The binder covered a patch of strands and loops on a PRC-barrel domain-containing protein from Bradyrhizobium. The strands offered valine and phenylalanine side chains alongside a lysine and a glutamate, while the loops added glycines and several polar or charged residues.

Target sequence: MKGNIFNSKGIHVGVIVGREIFDRNGTKLYDLKGINIYRLSGELVGHLSDASGSDKRLDKATDRLFR

Starting sequence of the 86-residue minibinder: SIPEIRRKIREKQRVQAIIDVVARIIESILALIKSYPPDTRRGRRIRRILDNIKTPLVRILVRLARRVDELEAQIDELKKEEGLNN

Structure prediction before any mutation:
Amino acid sequence: MKGNIFNSKGIHVGVIVGREIFDRNGTKLYDLKGINIYRLSGELVGHLSDASGSDKRLDKATDRLFR
Amino acid sequence: SIPEIRRKIREKQRVQAIIDVVARIIESILALIKSYPPDTRRGRRIRRILDNIKTPLVRILVRLARRVDELEAQIDELKKEEGLNN
Repeated sequence: MKGNIFNSKGIHVGVIVGREIFDRNGTKLYDLKGINIYRLSGELVGHLSDASGSDKRLDKATDRLFR
Repeated sequence: SIPEIRRKIREKQRVQAIIDVVARIIESILALIKSYPPDTRRGRRIRRILDNIKTPLVRILVRLARRVDELEAQIDELKKEEGLNN
């Protein structure tokens, strides 16, 4: 695992493995390139926050990308 | 207690090591998936098989990540009880 994703409330909402983002059920939701989050269709839909570690925190606007 | 903190730190380290192994396996499966063509019936079939193998591993990884979160919370609570947090 390359990272953990936490929503703005600090709740674990997903994980990053390689360049792929998965939800808490292990379902692939998005692709990741740098800090940019893409739908499987290729549409840019958001960004991870600028976190220096492996764990990423969402802002409130980005929370909607995760359940 | 200090011994309880040490036990939980060791458990956290063991869970982290398992996470690392599972993540490497998932990354290898992802790389293998990419080696098959997405535009042919056989390529799509093989990708589907590999994805079916990957899915339960990702679920295991997510559960292990939650366990680390629980252990970190427990360690932090015990450190507060001992006066060890900065």

Two binder helices met this surface. On helix 1, I26 lay against target V17 and L30 against target E20. On helix 2, K54 formed a salt bridge with target E20, V58 covered target F22 and G26, V62 and R66 sat by target R24, and D69 hydrogen-bonded to target H12.

Each round compared a variant with the parent, the best design up to that point. All structures and changes in binding described here were predicted by computation, and none was measured.

## Round 1: E27->M and L30->K

Both replacements fell on helix 1, where E27 grazed target K2, V17 and G18, and L30 rested on target E20. The pair was predicted to weaken binding, and the parent was kept. The variant could not be placed reliably on the target, so there were no contacts to show which replacement mattered.

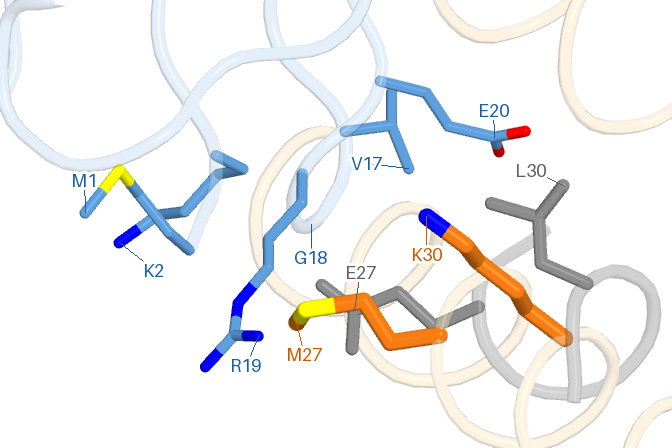
E27->M and L30->K near target M1, K2 and V17 to E20, with old side chains in gray, new ones in orange and target residues in blue. These views use one predicted model apiece and draw its polar contacts as dashes; the text follows the consensus of the predictions, so the two can differ.

## Round 2: E27->N and V58->I

E27, at the fringe of target K2, V17 and G18, became a shorter amide, while V58, over target F22 and G26, grew by one carbon. The result was a predicted loss, and neither replacement was retained. Again no dependable bound structure emerged, leaving the cause open.

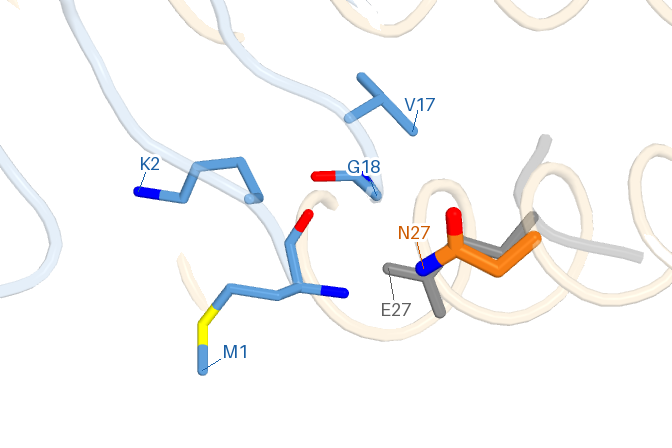
E27->N beside target M1, K2, V17 and G18.

## Round 3: L61->F and D69->F

Two phenylalanines entered helix 2. L61 had only brushed target V17, and D69 had made a hydrogen bond to target H12. This combination was predicted to strengthen binding and became the parent.

F61 spread across target K2, V15 and V17, F69 met target F6, and binder D20 gained a salt bridge with target K2. The rings probably covered nonpolar surface that the smaller residues had left open, though their separate shares were unknown.

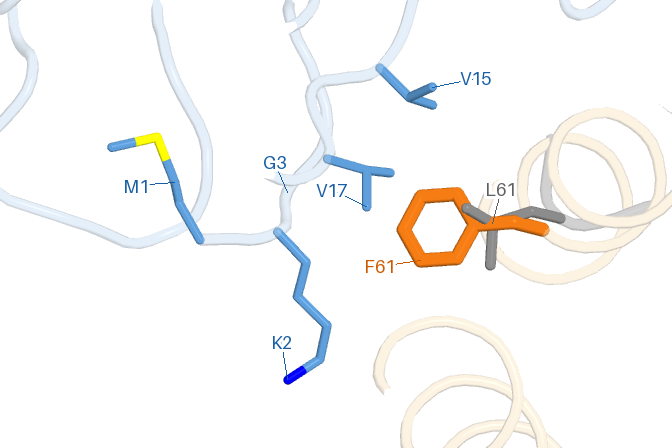
L61->F among target M1, K2, G3, V15 and V17.

## Round 4: L30->Q

On helix 1, glutamine replaced a leucine that lay against target G18 and E20. A large predicted gain followed, and Q30 was carried forward.

Q30 stayed against target E20 while hydrogen-bonding to it and to the backbone of target V17. Binder E27 traded a hydrogen bond to the target M1 backbone for contact with target G18, and the backbone of binder A65 bonded to target N4. A longer, unbranched side chain may have fitted this partly polar spot better than a forked leucine.

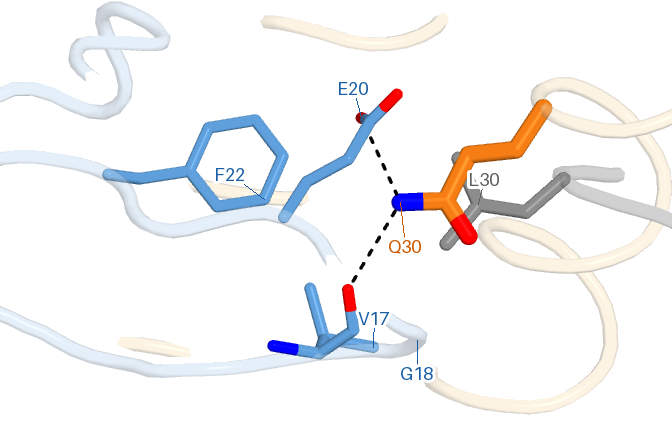
L30->Q with target V17, G18, E20 and F22.

## Round 5: D20->H

Binder D20, the helix 1 partner in the salt bridge with target K2, became histidine. Predicted binding was essentially unchanged, so the parent stayed.

H20 made only glancing contact with that lysine, and binder Q30 settled against target G18. The salt bridge apparently added little, as often happens when water competes for both charges.

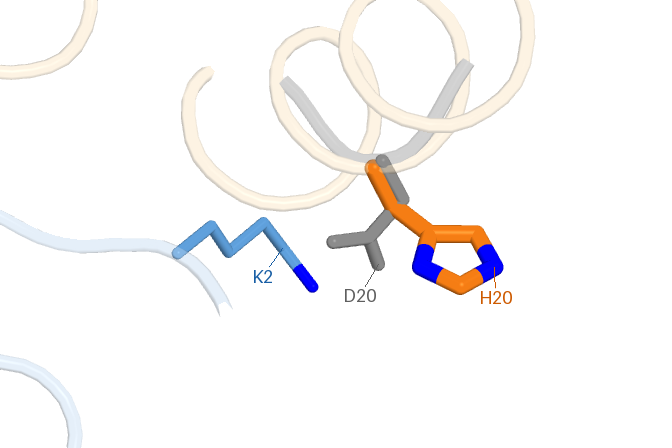
D20->H next to target K2.

## Round 6: E27->F and K54->F

Each helix exchanged a charge for an aromatic ring. E27 had leaned on target G18, while K54 had paired with target E20 and lain along target F22. The variant was predicted to weaken binding sharply and was dropped.

Its position on the target was uncertain. Removing the lysine's charge pairing or crowding the surface with rings could have been responsible, but no contacts were available to check either idea.

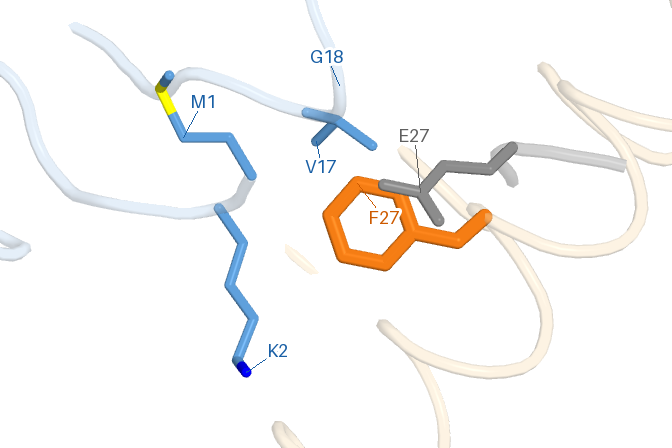
E27->F near target M1, K2, V17 and G18.

## Round 7: D20->S

Here a small serine replaced the binder aspartate that paired with target K2. There was no appreciable predicted change, and D20 remained.

S20 scarcely reached the lysine, and binder Q30 again picked up target G18. Two quite different residues had now removed this salt bridge at no clear cost, suggesting that it was dispensable.

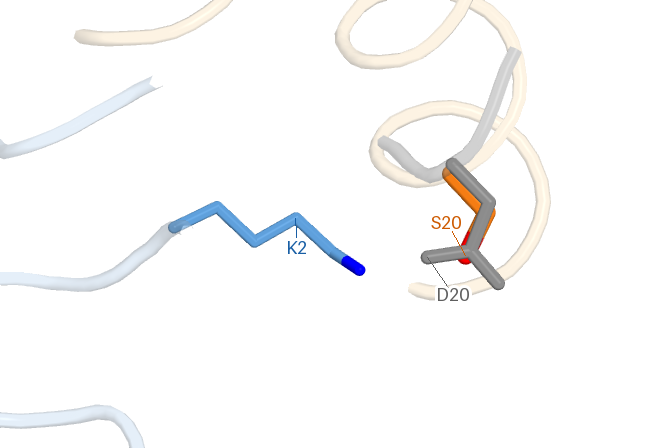
D20->S beside target K2.

## Round 8: T55->K and F69->H

On helix 2, T55 had skimmed target N25 and G26, and F69 had rested against target F6. Replacing both brought a predicted gain, and this variant took over as parent.

K55 lay along target G26 and T27 and hydrogen-bonded to the latter, while H69 preserved the contact with target F6. Lysine's longer reach into the loop was a plausible explanation, although the histidine could also have contributed.

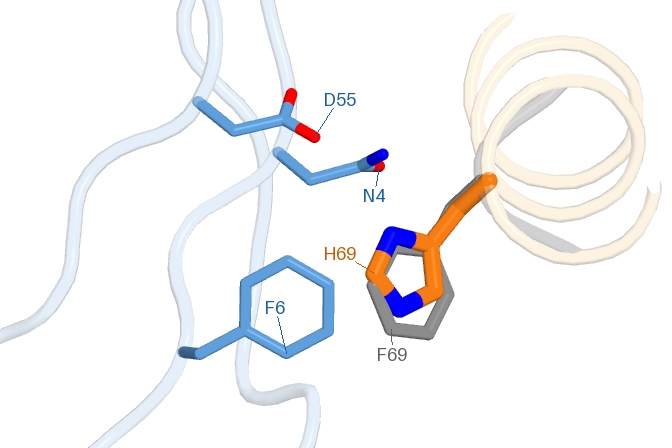
F69->H with target N4, F6 and D55.

## Round 9: V58->L

Binder V58, seated on target F22 and G26, was exchanged for leucine. The predicted loss was large, and valine stayed.

L58 kept both partners and also reached target V17, but neighboring binder R59 lost its contact with target N25. The site was probably already snug, so that extra length disturbed the fit against the loop. Touching more residues did not amount to fitting better.

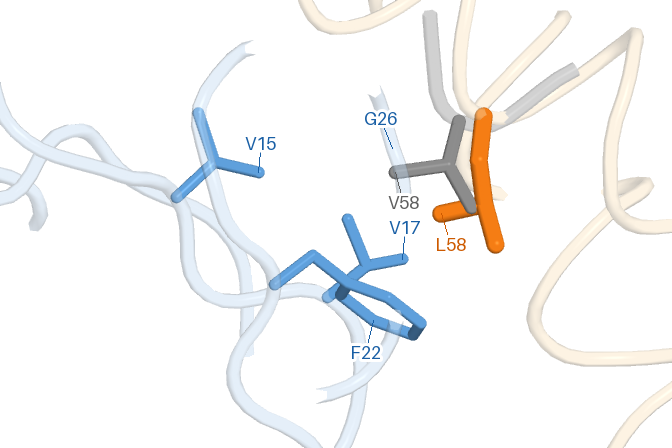
V58->L among target V15, V17, F22 and G26.

## Round 10: A23->G and R59->Y

A23 on helix 1 had touched target K2, and R59 on helix 2 had lain against target N25. Together the replacements were predicted to weaken binding greatly, and both were discarded.

Y59 still met target N25, but G23 hardly reached target K2 and V17. Binder K55 lost its contact with target G26 and its hydrogen bond to target T27, and binder R66 approached the like-charged target R24, although binder E27 regained its bond to target M1. Glycine may have loosened the helix, or tyrosine may have disturbed the loop contacts.

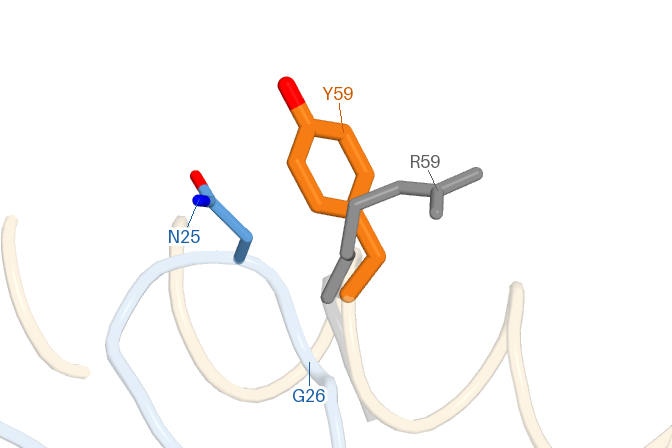
R59->Y near target N25 and G26.

## Round 11: K55->N

Asparagine took the place of binder K55, which had stretched over target G26 and T27 and hydrogen-bonded to the threonine. This gave a predicted loss, so lysine was retained.

N55 had no lasting contact with the target. Although asparagine can form hydrogen bonds, it seemed too short to deliver one to this loop.

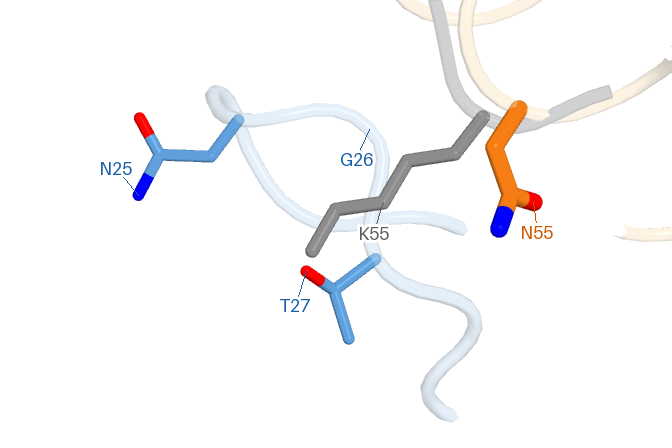
K55->N beside target N25, G26 and T27.

## Round 12: Q30->M

Binder Q30, which touched target G18 and E20 and hydrogen-bonded to the glutamate, became methionine. Predicted binding held about level, and the parent kept Q30.

M30 nestled against target V17, E20 and F22 without the hydrogen bond. Nonpolar contact may have made up the difference, which suggested that the length and flexibility shared by glutamine and methionine mattered more than the amide itself.

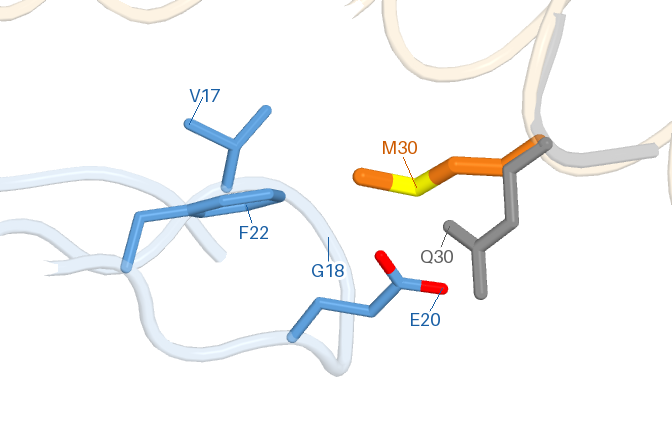
Q30->M with target V17, G18, E20 and F22.

## Round 13: A65->E

On helix 2, glutamate replaced an alanine whose backbone had hydrogen-bonded to target N4. The replacement was predicted to weaken binding and was set aside.

E65 pressed against target G3 and brought its negative charge near target D55, and the backbone bond was gone. Repulsion between the acids was a likely cause, perhaps compounded by the added bulk.

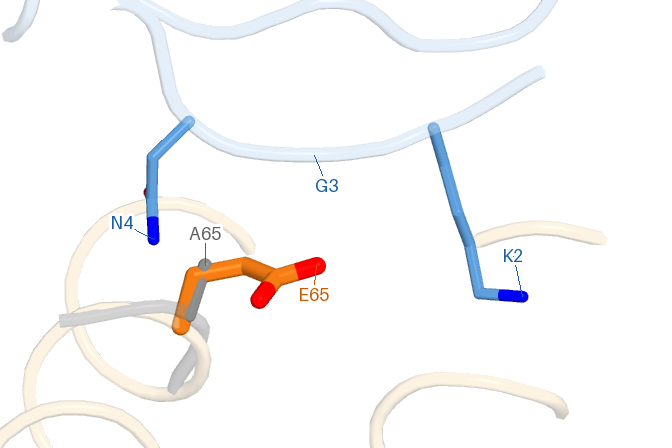
A65->E near target K2, G3 and N4.

## Round 14: F61->D and R66->V

Binder F61 had covered target K2, V15 and V17, while R66, farther along helix 2, had rested on target H12. A large predicted loss resulted, leaving the parent in place.

The binder adopted a different orientation. D61 formed a salt bridge with target K2 but left both valines, and V66 touched target H12 and R24. A charge pair was probably a poor substitute for the ring's nonpolar coverage, though the second replacement and the shift complicated that reading.

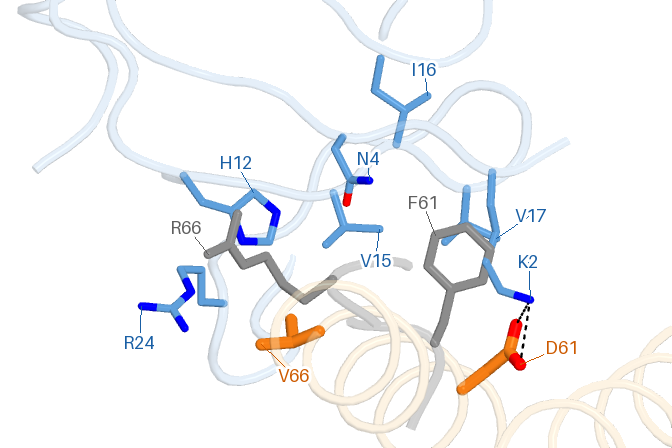
F61->D and R66->V with target K2, N4, H12, V15, V17 and R24.

## Round 15: A23->L

Binder A23, whose methyl group sat against target K2, was enlarged to leucine. This was predicted to weaken binding substantially, and alanine was kept.

L23 reached target V17 as well as K2, but contacts vanished between binder E27 and target G18, binder F61 and target K2, and binder R66 and target H12. With losses on both helices, the leucine seemed to act as a wedge where a small residue had allowed close approach.

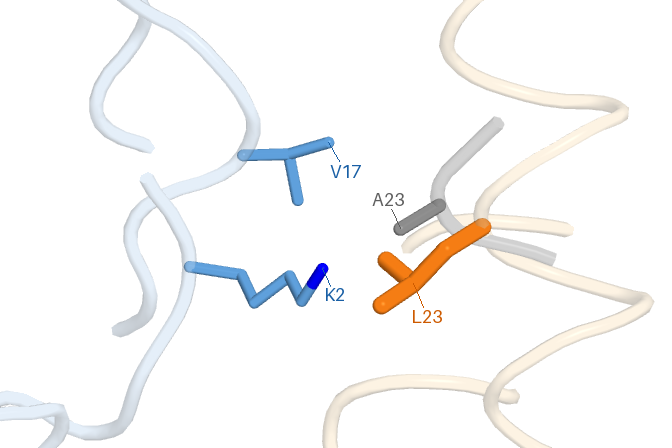
A23->L beside target K2 and V17.

## Round 16: F61->I

Isoleucine replaced the binder ring that spanned target K2, V15 and V17. The outcome was a steep predicted loss, and F61 stayed.

I61 only grazed target V17, and binder R66 slipped off target H12. Because this replacement came alone, it pointed directly to the value of F61. Nonpolar character was evidently insufficient without the ring's breadth and reach.

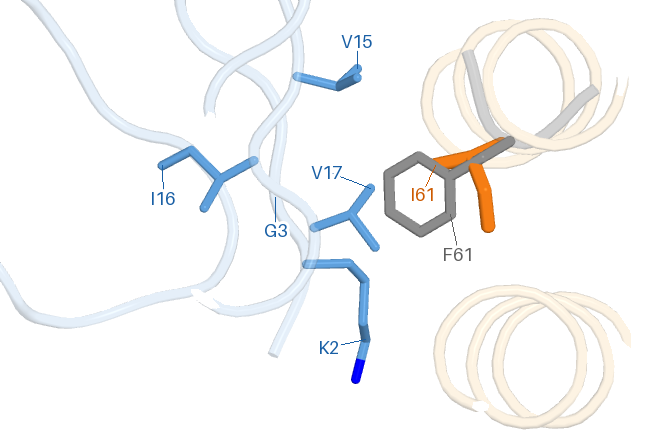
F61->I among target K2, G3, V15, I16 and V17.

## Round 17: R66->D

This replacement reversed the charge of binder R66, which had lain against target H12. It was predicted to strengthen binding, and the variant became the parent.

D66 hydrogen-bonded to target H12 and formed a salt bridge with target R24. Binder E27 bonded to the target M1 backbone, and binder H69 met target N4 as binder A65 lost its bond there. An acid likely suited this spot because it attracted the target arginine that R66 would have repelled.

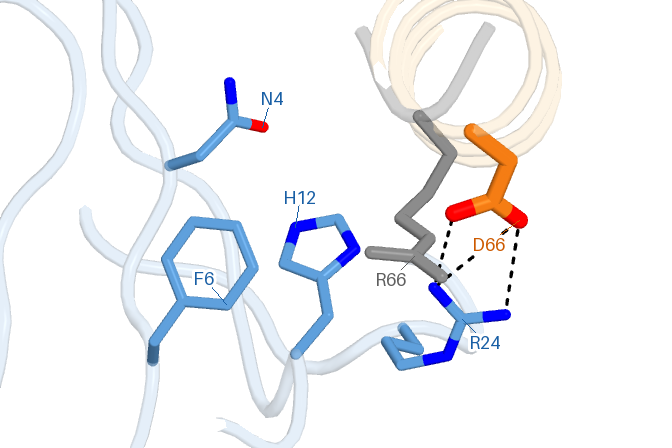
R66->D with target N4, F6, H12 and R24.

## Round 18: I19->Q and A23->K

Two helix 1 residues became polar. I19 had rested on target K2, and A23 in this parent lightly touched target K2 and V17. The pair produced a predicted loss and was not carried forward.

Q19 merely brushed target M1, as K23 did target V17. Binder D20 lost its salt bridge, and binder E27 lost hold of target M1 and G18. A long, positive side chain near target K2 may have pushed the helix away, but removing isoleucine could also have hurt.

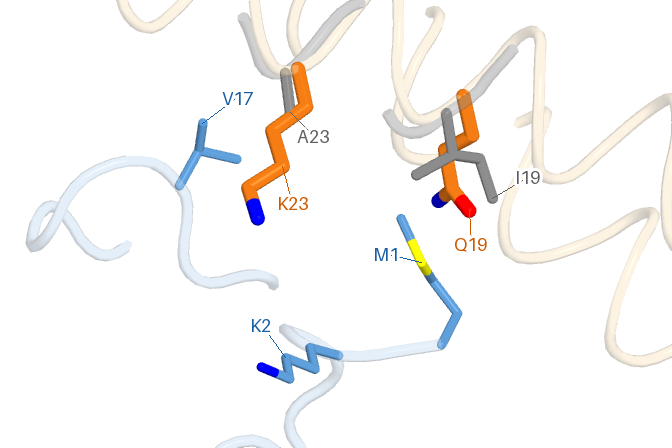
I19->Q and A23->K near target M1, K2 and V17.

## Round 19: R59->A

Binder R59, lying against target N25, was trimmed to alanine. The prediction showed little difference in binding, and the parent stood.

A59 kept only faint contact with target N25 and G26, while binder K55 settled against target T27. Either the arginine contributed little or that adjustment compensated for it.

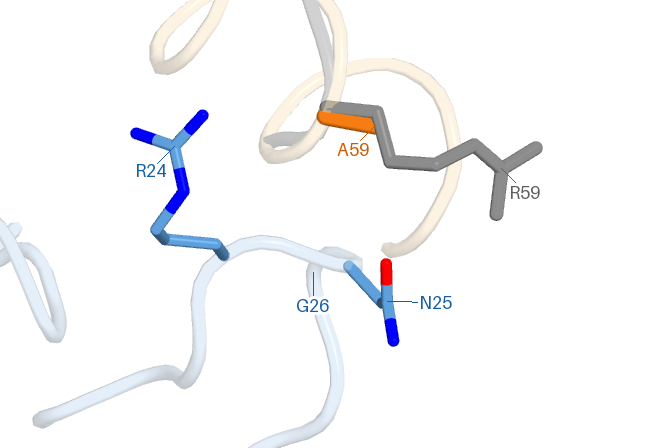
R59->A beside target R24, N25 and G26.

## What this target wants from a binder

The best design came from round 17 and carried L30->Q, T55->K, L61->F, R66->D and D69->H, the last by way of phenylalanine. It showed a large predicted gain over the start, with a confidently modelled interface.

Final sequence: SIPEIRRKIREKQRVQAIIDVVARIIESIQALIKSYPPDTRRGRRIRRILDNIKKPLVRIFVRLADRVHELEAQIDELKKEEGLNN

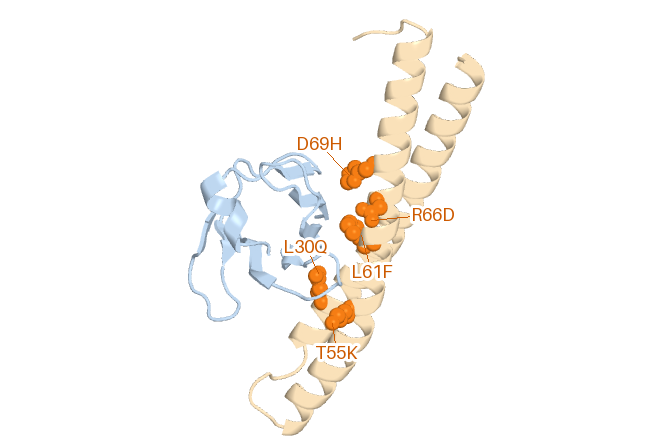
The whole final complex, with the target in pale blue, the binder in pale orange and side chains that differ from the start as orange spheres.

The predictions favored a closely fitted nonpolar center: a broad aromatic ring at binder position 61 over target K2, V15 and V17, a compact valine at binder position 58 on target F22 and G26, and a small alanine at binder position 23. Binder I26 and V62 added packing but were never varied. At binder position 30, long, unbranched glutamine or methionine suited the surface around target V17 and E20.

Around that center, the predictions favored reach and complementary charge. Binder K55 extended to target T27, and binder D66 engaged target H12 and R24. Binder K54 paired with target E20 and a ring at binder position 69 covered target F6, although neither was tested alone. Binder positions 20 and 59 were more forgiving.

The replacements to avoid, by these predictions, were leucine's extra bulk at binder positions 23 and 58, smaller side chains at 61, a short asparagine at 55, and glutamate at 65 near target D55. Every variant that replaced binder E27 also fared worse, but always with a second replacement, so keeping that glutamate was only a precaution.